Biochemist: The target is nitrogen regulatory protein P-II from Entomospira: MSQQEKLYRIEIIANQAVRDEIIKEFTVIGCNHYTEIPLAYGKGRQEPKQGDSIWPETNIILIIYANHKTLLDIKSAIAIIKETFPHEGIKMFVLEQS

The starting design is an 87-residue minibinder: SDDLDTEEDRKLVEALVAKGVKKFKAQYGKEIKKAKSDKEKIKIVNIFLFIVRKKFEVEKEMGKITEKMIEKIQELLEELATKLALQ

Co-folded model of the target and the binder:
């Protein structure tokens, strides 16, 4: 009879530009079960004015339910990506479930 | 002469390159000044160009920009960012 491990809900909000790098790290650590919520269209459908922002900035959301070992592996993977691409937005939120 | 099909495409590319140069200076200018070798400076430029390509790949998937436009933006930003970094 198995004991229930602590489960974590992990939410990562990241710039789409680093999406593939995050997924590469997930493959390396064996994190194969996640939900991706693509932000299908950026909210920057703004008319250009006086050099207003026309630069693409869109995010994805990754939702992972994982045990503690996988959480630590994910934290390490995200730290590597933040170090390599320090100017791209990446936020991670972790909730422990009893 | 150019690979771009229309005047609208050329004008958009020009605007995006100008914005990219501004972003490079704002995001990487201090790192360029601190770099101790041309090799480190080129590494910084390459990181920037990698991110730029990835952002425009998303825009291409949405049908907002063409591969030709991305290639031209990358070519011009590589030239301009490299000049800025090595000067």
């Amino acid at each position: 009879m198995s004991q229930q491990e602590k489960l974590y809900r992990i939410e990562i909000i990241a710039n789409q530009a680093v999406r593939d790098e995050i997924i590469k790290e997930f493959t390396v650590i064996g994190c194969n079960h996640y939900t991706e919520i693509p932000l299908a269209y950026g909210k920057g459908r703004q008319e250009p004015k006086q050099g207003d922002s026309i630069w693409p900035e869109t995010n994805i959301i990754l939702i992972i339910y994982a045990n503690h070992k996988t959480l630590l592996d994910i934290k390490s993977a995200i730290a590597i990506i933040k170090e390599t691409f320090p100017h791209e937005g990446i936020k991670m939120f972790v909730l422990e479930q009893s | 002469s150019d690979d771009l099909d229309t005047e609208e495409d050329r004008k958009l590319v020009e605007a995006l390159v100008a914005k990219g140069v501004k972003k490079f200076k704002a995001q990487y200018g201090k790192e360029i000044k601190k770099a101790k070798s041309d090799k480190e400076k080129i590494k910084i430029v390459n990181i920037f160009l990698f991110i730029v390509r990835k952002k425009f790949e998303v825009e291409k998937e949405m049908g907002k920009i063409t591969e030709k436009m991305i290639e031209k933006i990358q070519e011009l930003l590589e030239e301009l960012a490299t000049k800025l970094a090595l000067q």

Structural biologist: Every structure and every change in binding here is a computational prediction, unconfirmed by measurement.

Biochemist: Is complex formation predicted to be favoured or disfavoured by L12E/F50L in the binder?

Structural biologist: Disfavoured, so the starting design remains the incumbent, our best so far. In the binder's second helix, F50 lies against target E21 and F85, whereas the smaller leucine reaches only F85. In the first helix, E12 gains a hydrogen bond to target S53, and K19 shifts from target W55 to S53. Losing the ring's broad surface may outweigh the new bond.

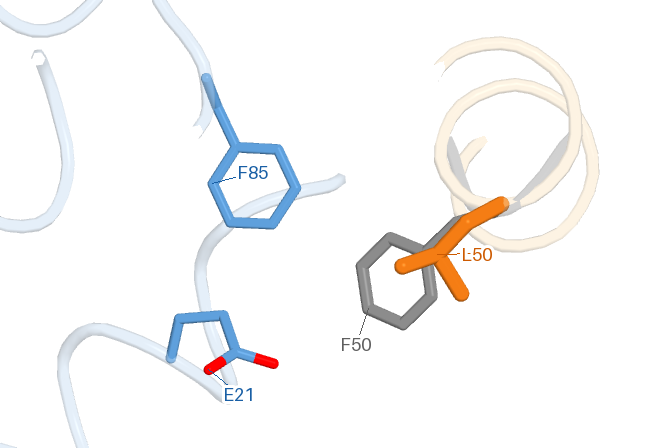
Binder F50L beside target E21 and F85, with the old side chain gray, the new one orange and target residues blue. These views use one predicted model apiece and draw its polar contacts as dashes; some don't hold up in repeat predictions, and the text doesn't count them.

Biochemist: Would you expect Q27H/V58I/E59D to loosen the binder's hold?

Structural biologist: Yes, the predicted hold loosens. Yet each keeps its target partner: H27, in the first helix, still makes a backbone hydrogen bond with H87, while I58 and D59, in the second, still touch Q16 and P56. The contacts don't explain the loss.

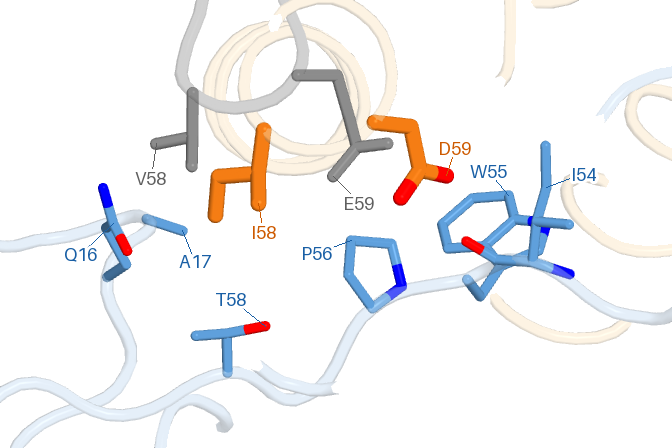
Binder V58I/E59D with target Q16, I54, W55 and P56.

Biochemist: Is L4D/L12E/Q74M predicted to strengthen or weaken binding?

Structural biologist: Neither; predicted binding stays about the same, and the incumbent stands. Binder positions 4, in the opening loop, and 74, in the third helix, make no lasting target contact. E12 again hydrogen-bonds to target S53 without evident benefit, perhaps because water competes for such bonds. That makes F50L the likelier cause of the earlier loss.

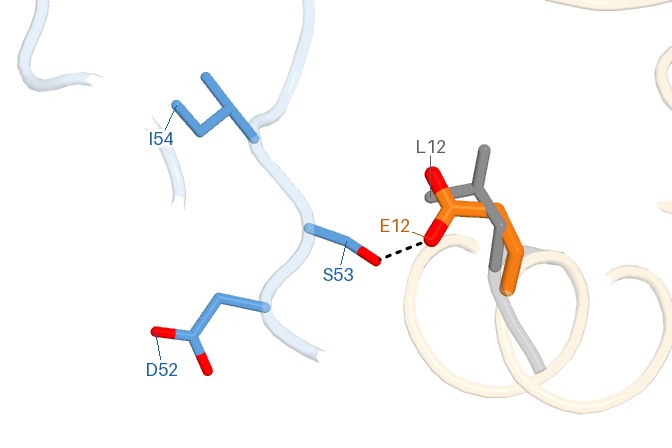
Binder L12E near target D52, S53 and I54.

Biochemist: If V58I/E78N were made, would it lose grip on the target?

Structural biologist: No, its modelled grip stays about the same, so neither mutation is kept. Isoleucine adds a carbon but meets target Q16 just as valine does. Binder position 78, in the third helix, stays off the interface, and K19 picks up a contact with target S53.

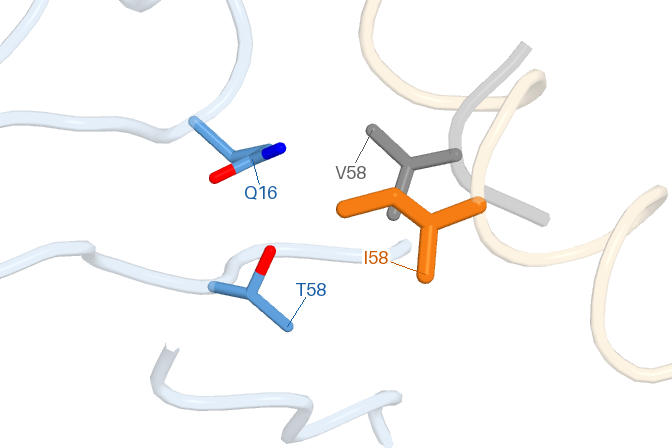
Binder V58I with target Q16 and T58.

Biochemist: How would K19L/K54F/E59S change the interaction?

Structural biologist: It is predicted to weaken it greatly, and no reliable bound arrangement emerges. In the incumbent, K19 rests on target W55, E59 touches target P56, and K54 lies against target A17 while forming a salt bridge with D20. Phenylalanine cannot supply that charge pair, but any of the mutations could contribute.

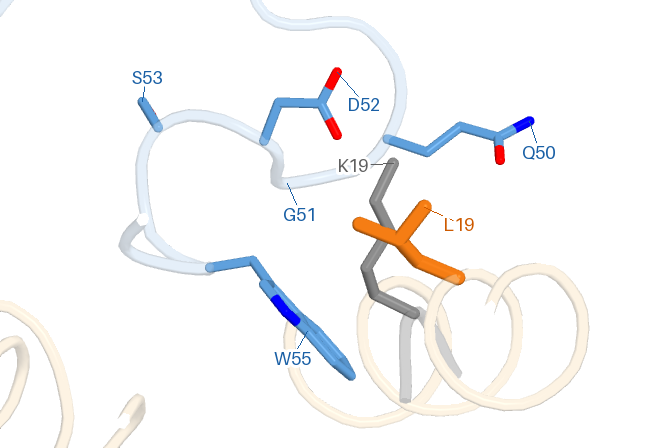
Binder K19L near target D52, S53 and W55.

Biochemist: Do the predictions favour or disfavour the complex with A15I/Q27R/F56I?

Structural biologist: They disfavour it. Binder R27 keeps its contacts with target H87 and adds salt bridges to E57 and E88, while position 15 stays out of contact. However, replacing the binder's F56 with isoleucine preserves contact with target W55 and loses P56. The missing aromatic surface may matter, and added salt bridges evidently guarantee nothing.

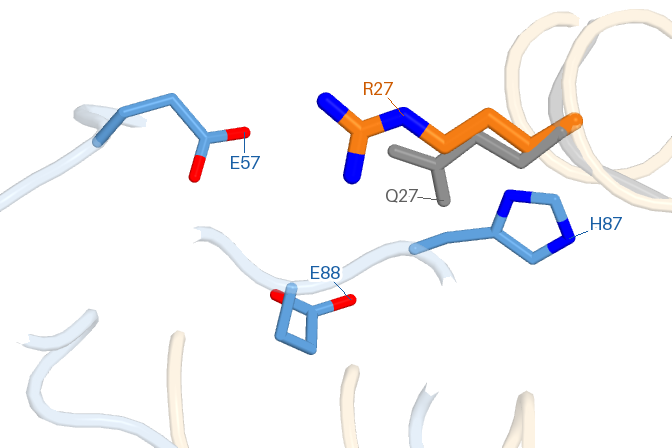
Binder Q27R with target E57, H87 and E88.

Biochemist: Should we expect A26S/V58I to loosen the hold?

Structural biologist: No, the computed hold is essentially unchanged, and the incumbent stays. Binder position 26, in the first helix, has no steady target partner as alanine or serine. I58 again sits against target Q16, which seems to accept either branched side chain.

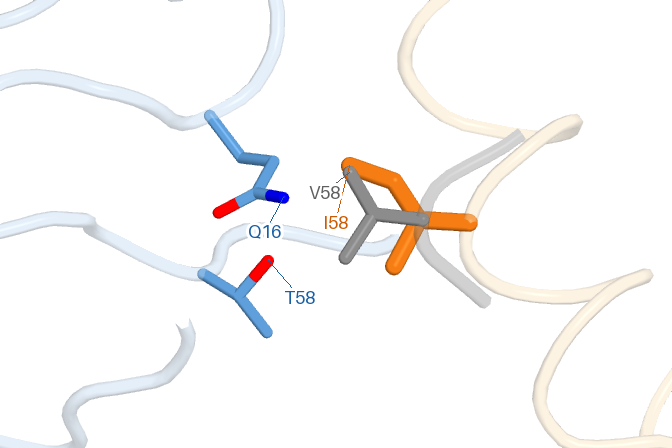
Binder V58I beside target Q16 and T58.

Biochemist: Does G20F/E31R/I51L strengthen or weaken predicted binding?

Structural biologist: It weakens it substantially. Binder E31 hydrogen-bonds to target H87, but arginine only grazes P86. L51 keeps target F85 and E88 while losing A17. Binder G20 just brushes target W55, and F20 finds no steady partner. Although binder K55 gains a hydrogen bond to target N15, K23 and V52 both leave W55, possibly displaced by the added bulk.

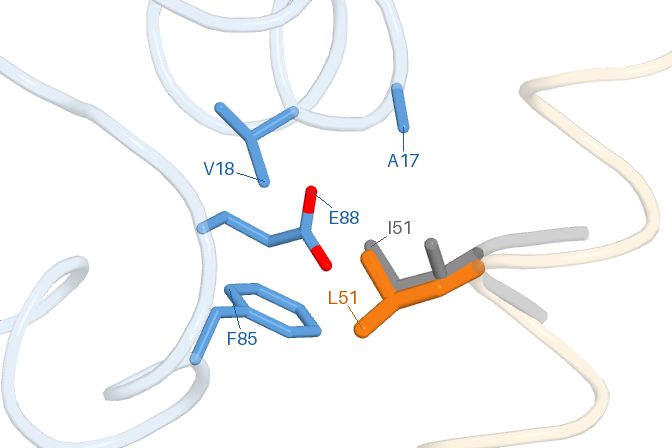
Binder I51L among target A17, V18, F85 and E88.

Biochemist: Would an L16A/V52I/K55R variant lose grip?

Structural biologist: Yes, its predicted grip loosens sharply. Binder R55 retains the salt bridges to target E57 and E88, but trades close packing with A17 and E57 for P56, including a hydrogen bond to its backbone. I52 still meets target W55, position 16 still skims target I54 and W55, and L12 gains target I54. Charge is conserved, so shape may be the problem.

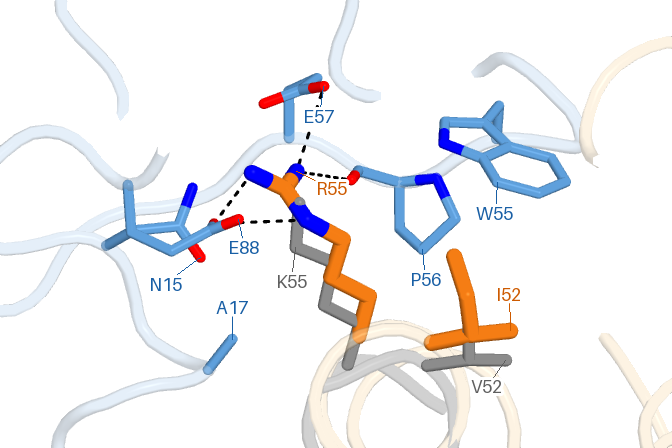
Binder V52I/K55R with target A17, W55, P56, E57 and E88.

Biochemist: How would I44V/E59M/Q74M affect the interaction?

Structural biologist: It is predicted to strengthen it, and this candidate becomes the incumbent. Binder E59 touches only target P56, whereas methionine covers W55 as well. Binder L12 and K19 gain target I54 and L16 settles against W55, though F56 loses P56. A flexible nonpolar chain plausibly suits this hydrophobic loop better than a carboxylate. V44 and M74 make no steady target contact, but M59's contribution isn't isolated.

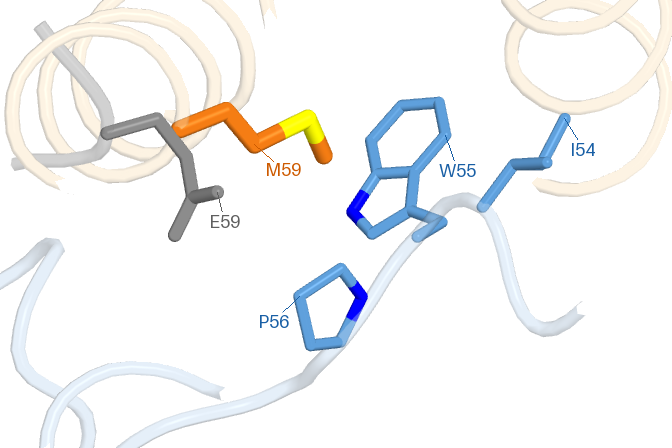
Binder E59M with target I54, W55 and P56.

Biochemist: On that background, is the predicted complex favoured or disfavoured by L12Q/K55R?

Structural biologist: Strongly disfavoured. Glutamine gives up binder L12's contact with target I54. R55 again keeps its salt bridges but loses the snug fit against target A17 and E57. Binder L16 and M59 also leave target W55, and M62 leaves P56. Both candidates carrying K55R fare badly, suggesting that the slimmer lysine fits better, though arginine never appears alone.

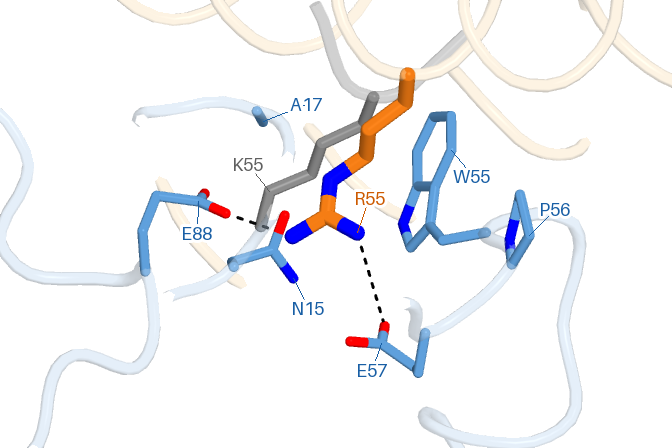
Binder K55R beside target A17, W55, E57 and E88.

Biochemist: Would you expect E31D/V58I to loosen the hold?

Structural biologist: No, the predicted hold tightens, making this the incumbent. The shorter D31 keeps the hydrogen bond to target H87, I58 stays against target Q16, and binder K19 gains a salt bridge with target D52. Earlier candidates with V58I show no gain, which hints at E31D, but the background differs and the mutations may cooperate.

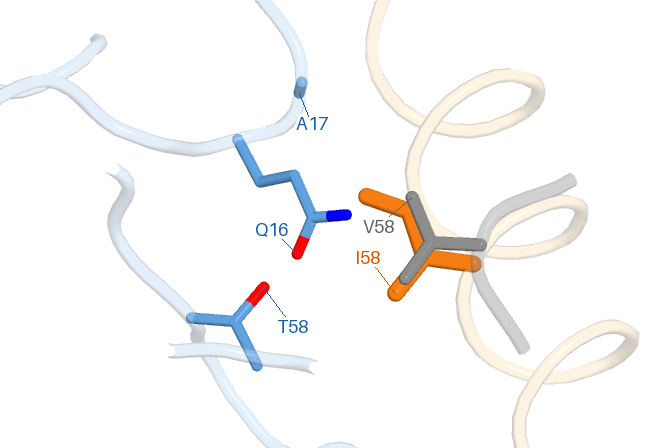
Binder V58I with target Q16, A17 and T58.

Biochemist: Is L16A/F50Y/K54E predicted to strengthen or weaken binding?

Structural biologist: To weaken it severely. Binder E54 puts a negative charge beside target D20, likely turning attraction into repulsion. Y50 keeps the phenylalanine's contacts and adds a hydrogen bond to target E21. A16 exchanges packing against target W55 for a backbone hydrogen bond. Binder K19 also loses target I54, M59 loses W55, and K55 shifts its packing from E57 to P56.

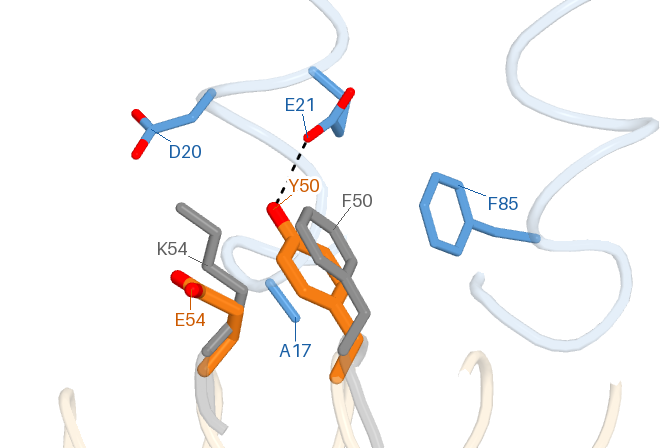
Binder F50Y/K54E with target A17, D20, E21 and F85.

Biochemist: If L16F/D31L/K54L were made, would its grip suffer?

Structural biologist: Yes, the modelled grip loosens drastically, with no trustworthy placement on the target. The leucines can reproduce neither binder D31's hydrogen bond to target H87 nor K54's salt bridge to target D20. F16 might also crowd target I54 and W55, but that is inference from the incumbent's structure.

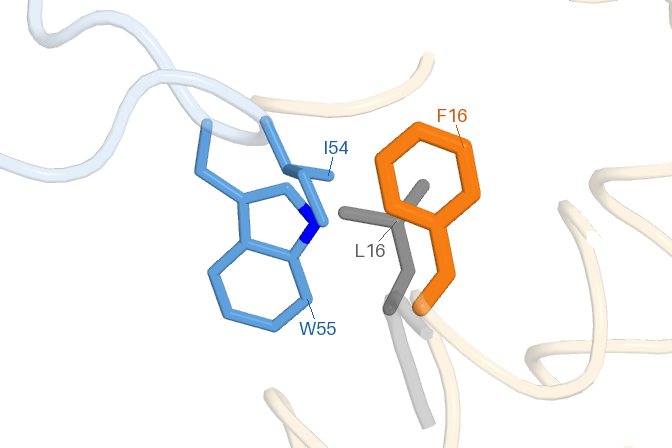
Binder L16F beside target I54 and W55.

Biochemist: How would V52W/K54N/I58H alter the interaction?

Structural biologist: The prediction is a much weaker interaction. Binder N54 hydrogen-bonds to the backbone of target A17 but loses D20. W52, despite its size, hardly reaches target W55, while H58 retains Q16. Binder K55 gains a hydrogen bond to target N15, but K19 loses target D52, and K23 loses W55 and its salt bridge to E57. The tryptophan may be too large to sit properly.

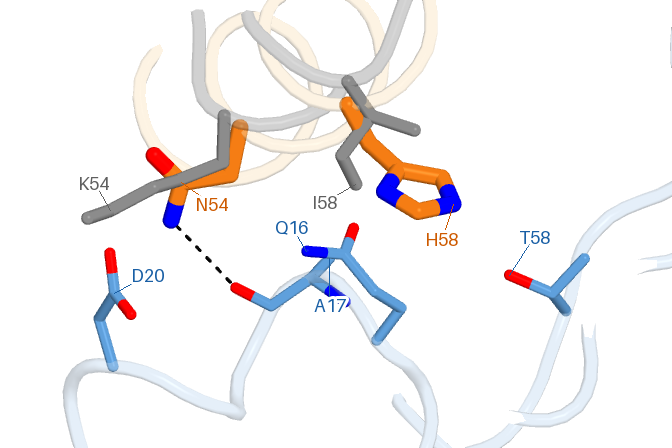
Binder K54N/I58H with target Q16, A17, D20 and T58.

Biochemist: Is complex formation favoured or disfavoured by K23E/K64E?

Structural biologist: Heavily disfavoured in the predictions. Binder K23 lays its chain against target W55 and pairs with E57, while K64, in the loop after the second helix, touches target P56. Neither glutamate keeps a steady contact. Binder I58 gains target P56, but K55 loses its packing with E57. This acidic surface probably repels the added negative charge.

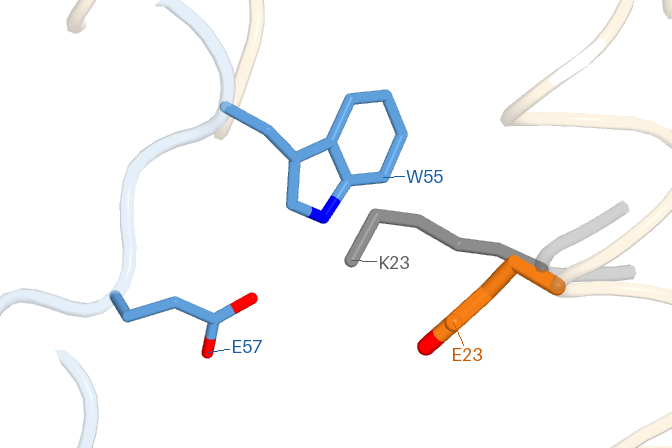
Binder K23E with target W55 and E57.

Biochemist: Would you expect a looser hold from K23L/Q27L?

Structural biologist: Yes, the computed hold is looser. Binder L23 still touches target W55 but cannot pair with E57. L27 keeps its contacts with target H87, including the backbone hydrogen bond. Binder L16 and M59 lose target W55, and K19 loses I54. Nonpolar contact alone seems insufficient at position 23, though L27 may share the cost.

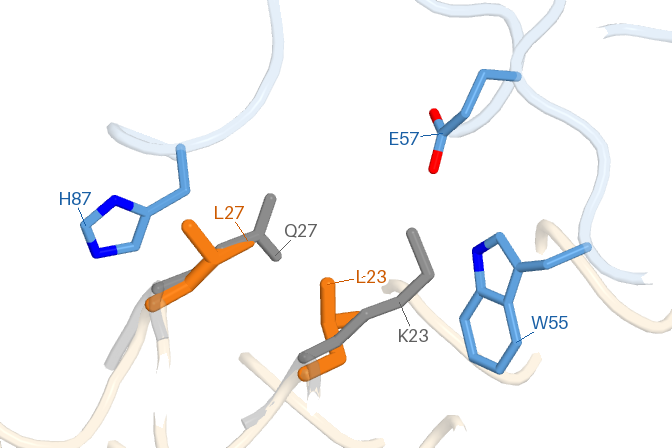
Binder K23L/Q27L with target W55, E57 and H87.

Biochemist: Does predicted binding strengthen or weaken with G20A/F50R/I51K?

Structural biologist: It weakens greatly, and the binder has no dependable docked position. In the incumbent, F50 and I51 both cover target F85. Charged replacements probably suit that ring poorly, even with the target's acidic E21 and E88 nearby. The effect of G20A can't be separated.

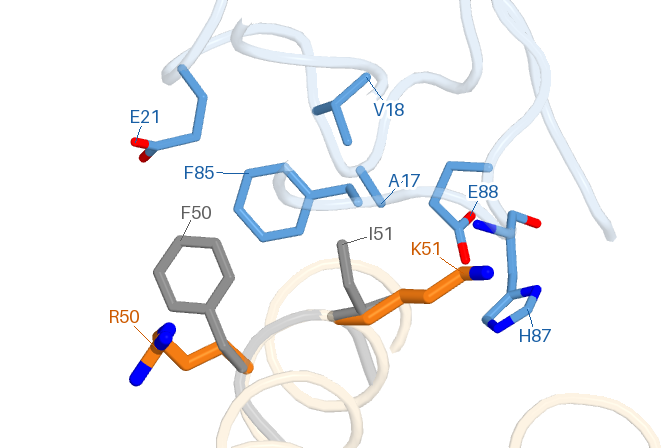
Binder F50R/I51K, laid onto the incumbent's pose, with target A17, E21, F85 and E88.

Biochemist: Would F50L/V52T/K54N lose grip on the target?

Structural biologist: Yes, its predicted grip loosens markedly. Binder L50 again keeps target F85 but loses E21, and N54 again trades the D20 salt bridge for a hydrogen bond to A17's backbone. T52 still touches target W55, though with a more polar surface. Every candidate replacing K54 does much worse, always alongside other mutations.

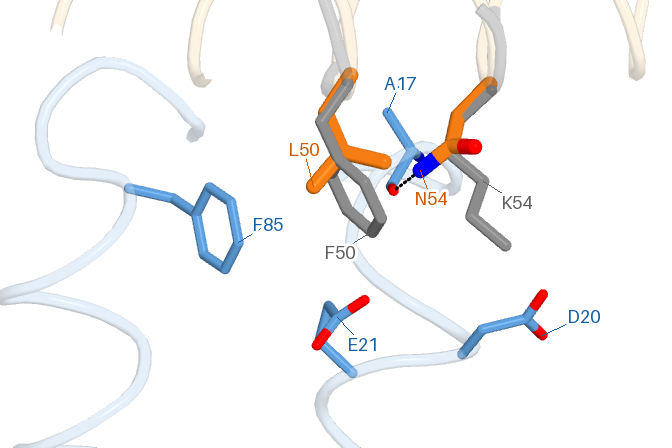
Binder F50L/K54N with target A17, D20, E21 and F85.

Biochemist: Which design comes out best overall?

Structural biologist: The incumbent carrying E31D/I44V/V58I/E59M/Q74M, which has a confidently modelled interface and is predicted to bind better than the starting design: SDDLDTEEDRKLVEALVAKGVKKFKAQYGKDIKKAKSDKEKIKVVNIFLFIVRKKFEIMKEMGKITEKMIEKIMELLEELATKLALQ

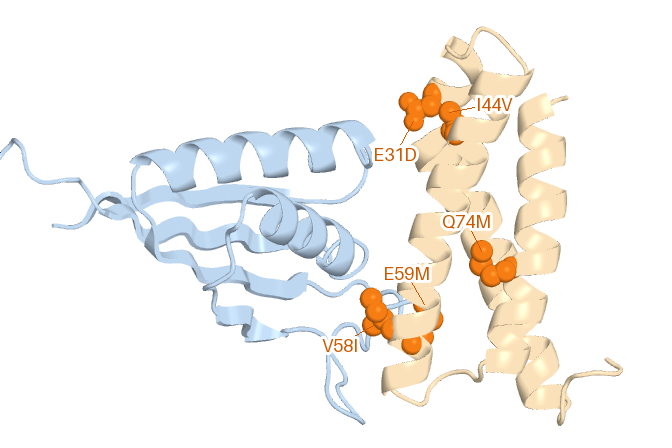
The final complex, with the target pale blue, the binder pale orange and side chains that differ from the start as orange spheres.

Biochemist: What does this target want from a binder?

Structural biologist: The predictions favour nonpolar cover bordered by matching charges, although combined mutations leave individual preferences as inferences. The target's I54, W55 and P56 loop is cradled by binder L16, V52, F56, M59 and M62, along with the hydrocarbon parts of K19, K23 and K64. Target F85 takes hydrophobic I47, F50 and I51, while Q16 accepts valine or isoleucine at binder position 58.

Lysines are favoured opposite the target's acids: binder K19 with D52, K23 with E57, K54 with D20, and K55 with E57 and E88. Target H87 is held by binder Q27, Y28 and a hydrogen-bonding acid at position 31, aspartate in the best design.

The predictions argue against neutralising or reversing those lysines, using arginine at binder position 55, putting charges against target F85, shrinking L16 or F50, and forcing large rings into positions 16, 20 or 52. Extra hydrogen bonds or salt bridges appear to be poor compensation when existing packing and charge pairs are lost.